Mutational analysis of a nanobody designed against an excisionase-family DNA-binding protein

Target sequence: MRSESVSRGALTVDEFCAWASIGRSKFYNEVNAGRLLVRKLGRKSVVTMTDAQAWLDSLPVLETREAA

Starting nanobody (VHH) sequence: DVQLVESGGGLVQPGGSLRLSCAASGFTDDIDIESWFRQAPGKEREFIGAIEIEDGKTYYADSEKGRFTISRDNSKNTLYLQMNSLRPEDTAVYYCAALGPSKDDPGGLRMYWGQGTLVTVSS

The two are predicted to dock like this:
Amino acid sequence: MRSESVSRGALTVDEFCAWASIGRSKFYNEVNAGRLLVRKLGRKSVVTMTDAQAWLDSLPVLETREAA
Amino acid sequence: DVQLVESGGGLVQPGGSLRLSCAASGFTDDIDIESWFRQAPGKEREFIGAIEIEDGKTYYADSEKGRFTISRDNSKNTLYLQMNSLRPEDTAVYYCAALGPSKDDPGGLRMYWGQGTLVTVSS
């Protein structure tokens, strides 16, 4: 890969959903299950890039997790 | 902590309409997203839609497009779900939810849930 993009420190909810290729339903389900961490930046909810990558790296495939 | 209380559930005939309310109290200043979910018997909790409080922008699950409308009265800290053209498969407990500050992790957010309000759509 020859090009680099500027890495963001955090994503808004819309940016995270686009980055992760998921809809709002999946986003809220992941937060509800405790698998995705959300933080406050001022008055906005954001996902830090660290948490976004951690979520992506540990995303279960064909697995059912019990709700907390 | 944030406290959410749903109301307005009940029995309604197919084709009918119902408006649910969710009153928010407690430390609500840091909430920027509120949402509706529902859980039908034997099914997992299902996202209906959400509203961003600051700008009033709404988002809906693909499966609910067109029949349900989310709104909010910011002066009353009250979230609404207007449900039209109700069908028996809409029978569920309806929950409101909010992302708010965590008491145990002040830098993080957690989901706060109401107790739910039952909607039954039946002849």

The target was an excisionase-family DNA binding domain-containing protein from Aurantimonadaceae, or possibly one domain of it. The site comprised helical residues (Val13, Asp14, Arg24, Ser25, Tyr28, Asn29, Val31, Asn32), strand residues (Arg39, Lys40, Lys44, Ser45) and loop residues (Leu37, Val38, Gly42, Arg43). All structures were computed, and all binding outcomes were predicted from them rather than measured. Numbering is sequential along each chain and follows no antibody scheme.

Round 1. With D30S+E54S, the expected result was essentially unchanged binding. Serine replaced an acidic residue in each of CDR1 and CDR2, but neither this variant nor the starting design could be placed reliably on the target. The starting design was kept.

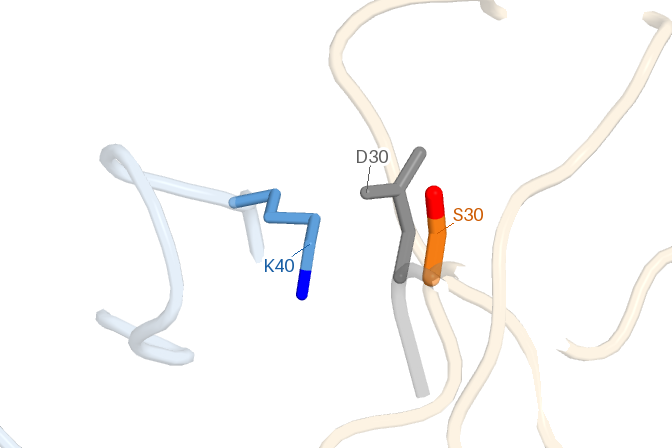
Binder mutation D30S with target Lys40; close-ups show the old side chain in gray, the new one in orange and target residues in blue. Here and below, any dashes link polar atoms that lie close in one sampled model; the text goes by what most predictions agree on, which may be fewer bonds.

Round 2. When A50F+E52A was introduced, predicted binding declined. CDR2 gained an aromatic ring and lost a carboxylate, but no dependable binding mode emerged to explain the decline. The pair was discarded.

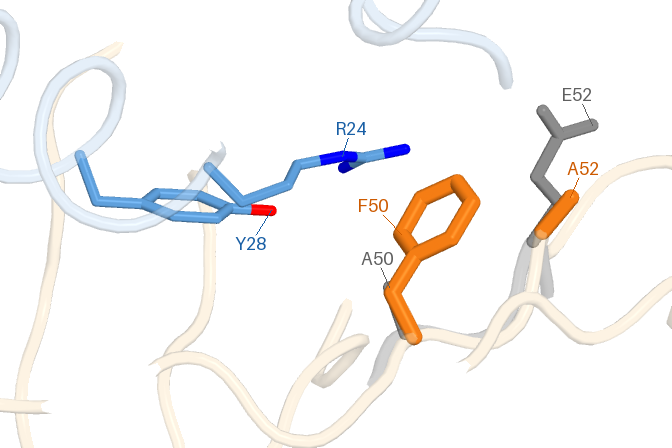
A50F+E52A with target Arg24 and Tyr28, the old binder overlaid on the new pose.

Round 3. Modelling of D29N+Y59N indicated about the same binding. Asparagine replaced a charge in CDR1 and an aromatic ring in CDR2. The binder's placement remained uncertain, and neither mutation was retained.

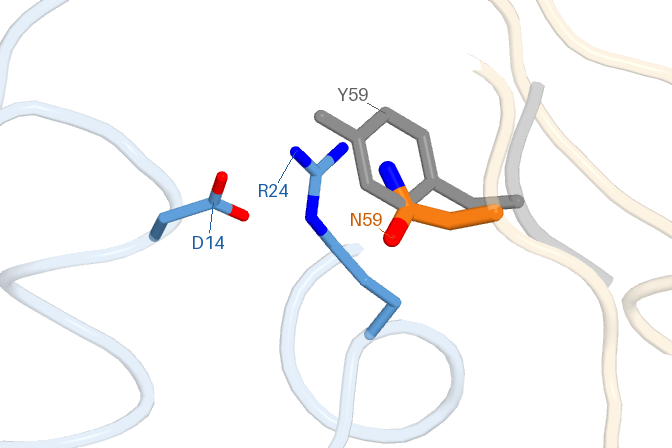
Y59N with target Asp14 and Arg24.

Round 4. For E52D+M111Q, the predicted result was weaker binding. The pair shortened an acidic CDR2 side chain and made a hydrophobic CDR3 position polar. No trustworthy contacts were available to interpret, and it was dropped.

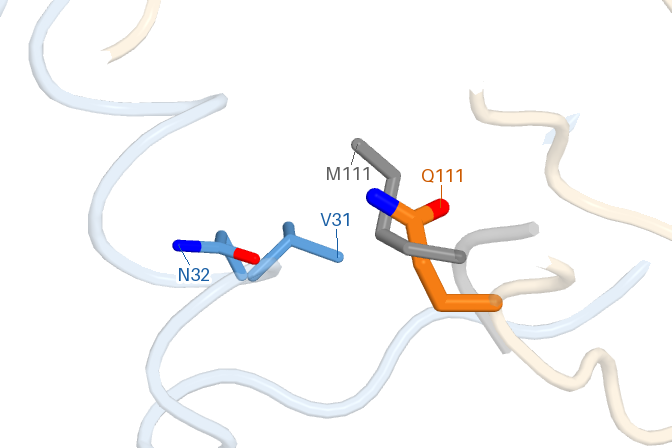
M111Q with target Val31 and Asn32.

Round 5. On introduction of D32Y+G107T, computed binding held roughly steady. An aromatic residue in CDR1 and a branched replacement for a flexible CDR3 glycine left the complex poorly defined, so the starting design stayed.

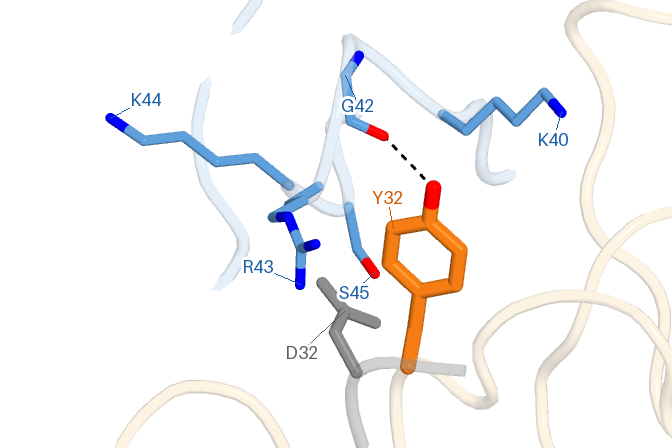
D32Y with target Lys40, Gly42, Arg43, Lys44 and Ser45.

Round 6. The prediction for D32Y+Y59K was impaired binding, and the pair was set aside. An added lysine might be unwelcome near so basic a site, but the binder's orientation was too uncertain to establish this.

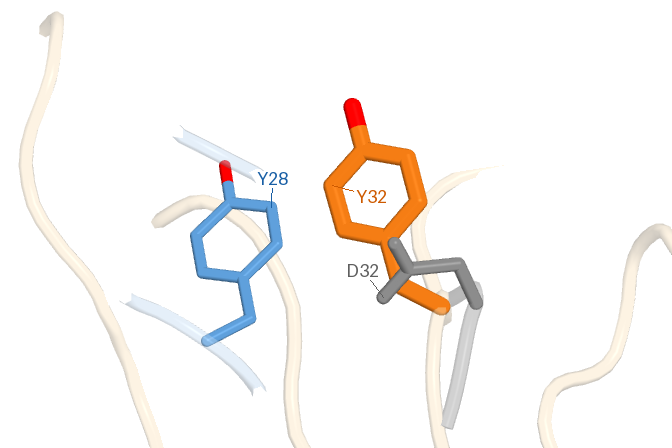
D32Y with target Tyr28, the old binder overlaid on the new pose.

Round 7. With I31Q+E54S, the expected result was improved binding. The binder now adopted a credible pose, although its Gln31 only grazed target Lys40 and its Ser54 scarcely reached target Lys44. Such marginal contacts did not explain the gain. E54S had brought no benefit alongside D30S in round 1, but neither mutation was tested alone. Both were carried forward.

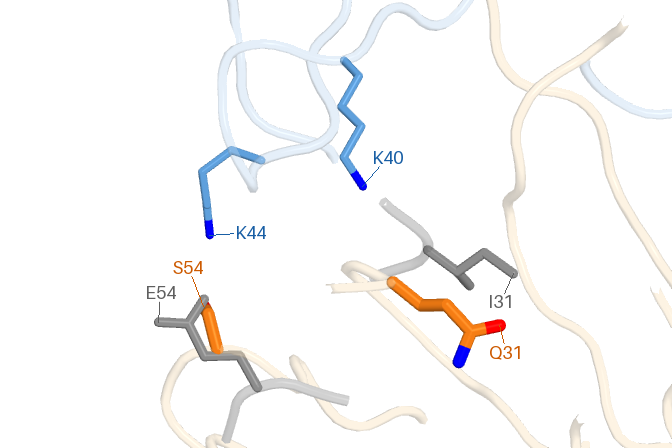
I31Q+E54S with target Lys40 and Lys44.

Round 8. When I33H+G108L was added to the best design so far, predicted binding improved. In CDR3, Gly108 had only brushed target Val38, whereas Leu108 packed against target Leu37; binder Pro101 also settled against target Lys40. In CDR1, Ile33 had lightly touched target Val13, Arg24 and Tyr28, and His33 made similarly faint contact with Arg24, Tyr28 and Ser45. Burial of hydrophobic surface between the leucines was a plausible contribution, though inseparable from that of the histidine. Both were kept.

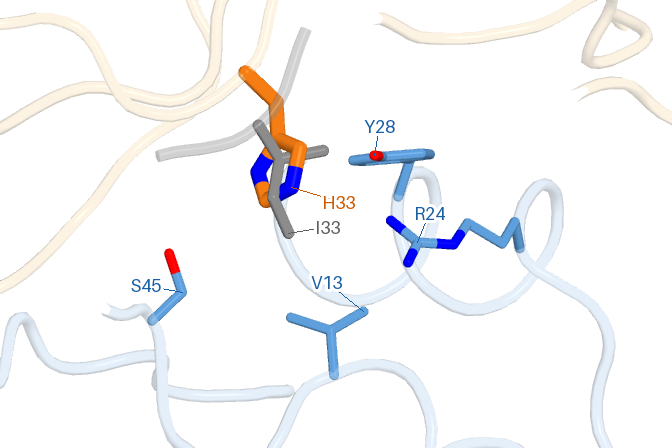
I33H with target Val13, Arg24, Tyr28 and Ser45.

Round 9. Modelling of D32H+H33I indicated impaired binding. Binder Asp32 had hydrogen-bonded to target Ser45. His32 preserved that bond, packed against target Lys40, Arg43 and Lys44, and hydrogen-bonded to the backbone of Arg43 and Lys44. The restored Ile33 rested on target Tyr28, but binder Pro101 lost its packing on Lys40. That loss, or removal of the polar ring at position 33, may have outweighed the new contacts. The pair was rejected.

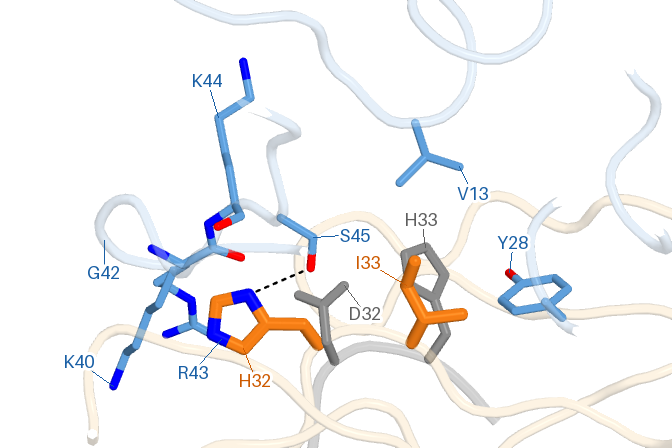
D32H+H33I with target residues including Tyr28, Lys40, Arg43, Lys44 and Ser45.

Round 10. For D32E+H33I, the predicted result was weaker binding. The longer Glu32 kept the negative charge but gave up the hydrogen bond to target Ser45, merely skimming that residue, Lys40 and Arg43. Binder Ile33 again packed on target Tyr28, and binder Pro101 again lost its packing on Lys40. Nearby basic residues thus did not guarantee a salt bridge. Neither mutation was kept.

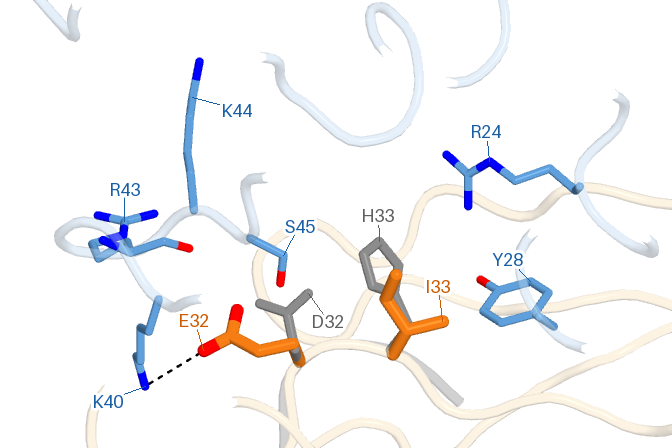
D32E+H33I with target Arg24, Tyr28, Lys40, Arg43, Lys44 and Ser45.

Round 11. When D32Q+L109F was introduced, computed binding declined. Gln32 lost the bond to target Ser45 and found no stable partner. Like Leu109, binder Phe109 formed a main-chain hydrogen bond with target Val38 and packed on Val38, Lys40 and Ser45, but it no longer lay against Arg39. Binder Leu108 took up packing on Arg39, and binder Asp30 formed a salt bridge with target Lys40, while the Pro101 packing disappeared. The gains apparently did not cover the losses, and the pair was dropped.

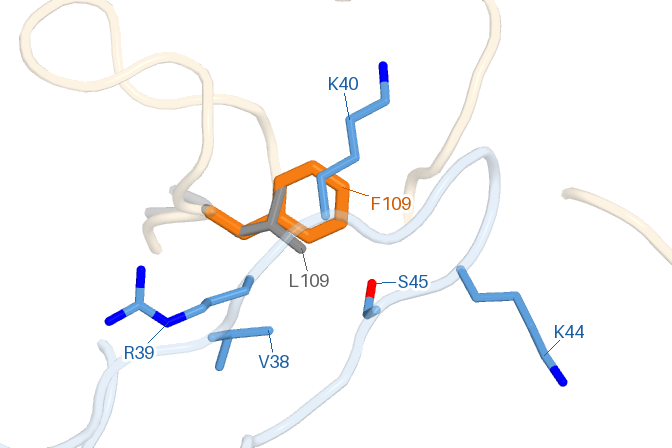
L109F with target Val38, Arg39, Lys40, Lys44 and Ser45.

Round 12. The prediction for D32L+A50L was impaired binding. Leu32 packed on target Arg43, Lys44 and Ser45, but its nonpolar side chain could not hydrogen-bond to the serine. In CDR2, Leu50 lay against target Tyr28, which Ala50 had hardly reached. Target Lys40 again gained a salt bridge with binder Asp30 and lost the Pro101 packing. Extra hydrophobic contact seemed a poor substitute for what was lost, and the variant was discarded.

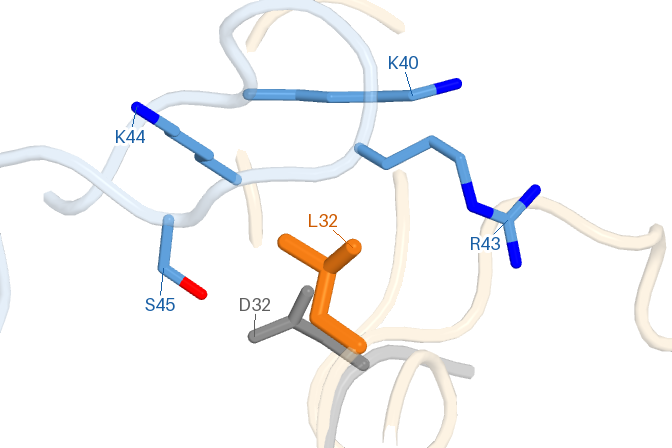
D32L with target Lys40, Arg43, Lys44 and Ser45.

Round 13. With A50L+L99V, the expected result was a large loss of binding. Binder Ala50 had been in light contact with target Tyr28, and binder Leu99 with target Val31 and Ser45; afterwards the binder could no longer be placed reliably. Both phenylalanine and leucine at position 50 had now accompanied declines, suggesting limited room there, although shortening Leu99 might also have disturbed CDR3. The pair was rejected.

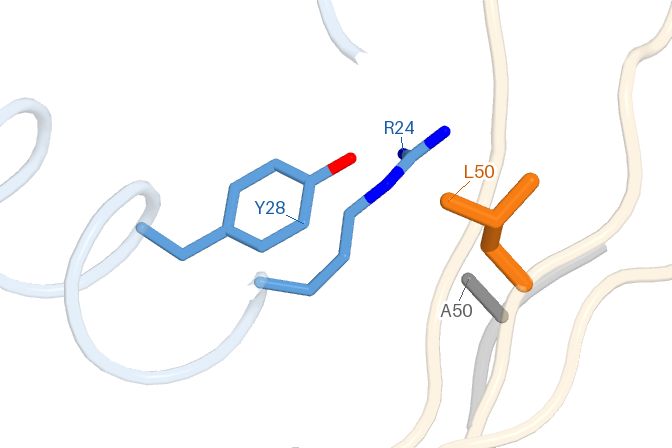
A50L with target Arg24 and Tyr28.

Round 14. When D32H+G100A was introduced into the best design so far, still that of round 8, predicted binding improved. His32 kept the hydrogen bond that Asp32 had made to target Ser45, added one to the Arg43 backbone, and packed on Lys40, Arg43 and Lys44. An imidazole ring can hydrogen-bond while lying along the aliphatic stems of basic side chains, which probably suited this patch. Binder position 100 made no persistent target contact before or after, and binder Leu108 gained packing on target Arg39. Unlike in round 9, His33 and the Pro101 packing were preserved, although an indirect benefit from Ala100 could not be excluded. Both mutations were carried forward.

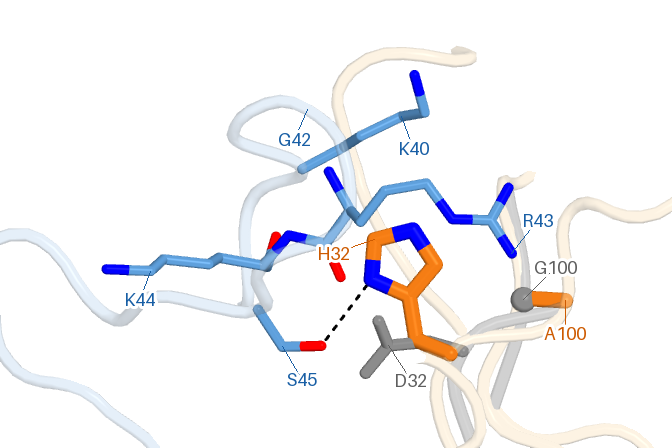
D32H+G100A with target Lys40, Gly42, Arg43, Lys44 and Ser45.

Round 15. Modelling of H33D+P101V indicated severely impaired binding. By this stage binder His33 packed on target Val13 and hydrogen-bonded to Arg24 and Tyr28. Asp33 kept a bond to Tyr28 and formed a salt bridge with Arg24, but lost the Val13 packing. Val101, like the proline, lay against target Lys40. Binder His32 meanwhile lost its Lys40 packing and Ser45 hydrogen bond, suggesting that one or both mutations had unsettled the neighbouring interface. The pair was discarded.

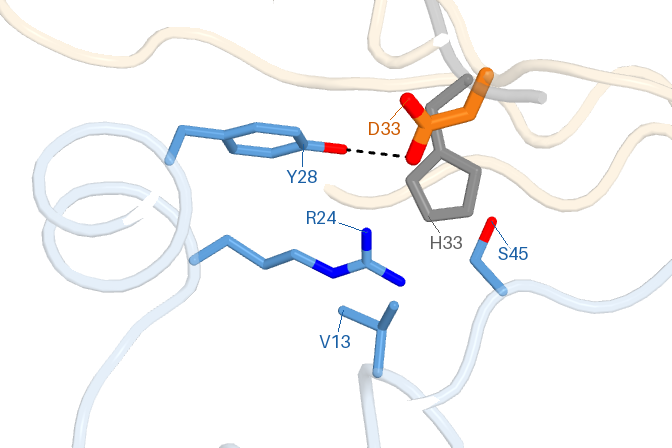
H33D with target Val13, Arg24, Tyr28 and Ser45.

Round 16. For Q31I+D104E, the predicted result was improved binding. Neither position contacted the target consistently, before or after, so any effect was presumably indirect. Elsewhere, binder Lys57 gained a salt bridge with target Asp14, while binder Glu52 came close to that same acid, a potentially repulsive pairing. The return to Ile31 indicated that Gln31 was dispensable in this background. Both mutations were retained.

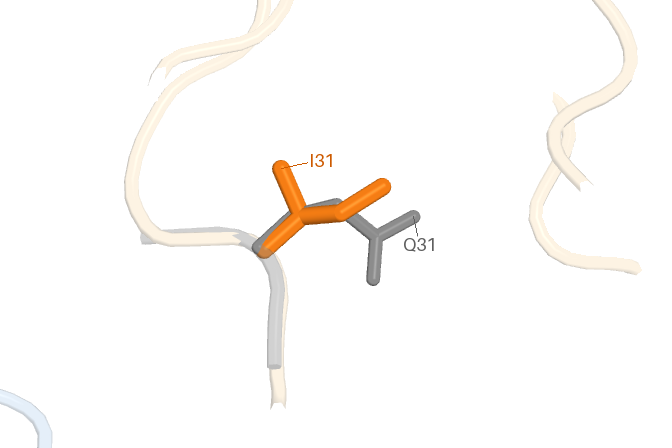
Q31I, with no target residue near enough to be drawn.

The round 16 design was the best overall, with a confidently modelled interface and far better predicted binding than the start. It differed from the starting design by D32H+I33H+E54S+G100A+D104E+G108L.

Final sequence: DVQLVESGGGLVQPGGSLRLSCAASGFTDDIHHESWFRQAPGKEREFIGAIEISDGKTYYADSEKGRFTISRDNSKNTLYLQMNSLRPEDTAVYYCAALAPSKEDPGLLRMYWGQGTLVTVSS

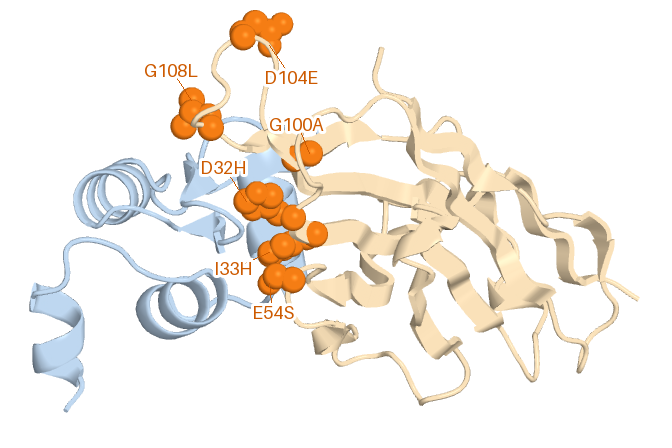
The final complex, with the target in pale blue, the binder in pale orange and side chains that differ from the start as orange spheres.

The predictions favored a binder that engaged both the strands and the helices of this target. Along the strands and adjoining loops, binder Gly107 and Leu109 paired through their backbones with target Lys40 and Val38, while leucines at 108 and 109 covered target Leu37 to Lys40. In CDR1, rings able both to pack and to hydrogen-bond were preferred: His32 against target Lys40 and Arg43 to Ser45, and His33 against target Val13, Arg24 and Tyr28.

On the helices, the favored design surrounded target Tyr28 with nonpolar side chains: framework Phe37 and Phe47, a small Ala50, and Met111. Polar partners completed the interface, with binder Trp113 hydrogen-bonded to target Asn32, binder Tyr59 to target Asp14 and Arg24, and binder Glu52 and Lys57 salt-bridged to Arg24 and Asp14, respectively. Because mutations came in pairs, individual preferences remained inferences. With that caveat, the predictions argued against enlarging binder position 50, replacing His33 with isoleucine or aspartate, or giving position 32 a side chain that forfeited the hydrogen bond to target Ser45, even where a new salt bridge appeared in exchange.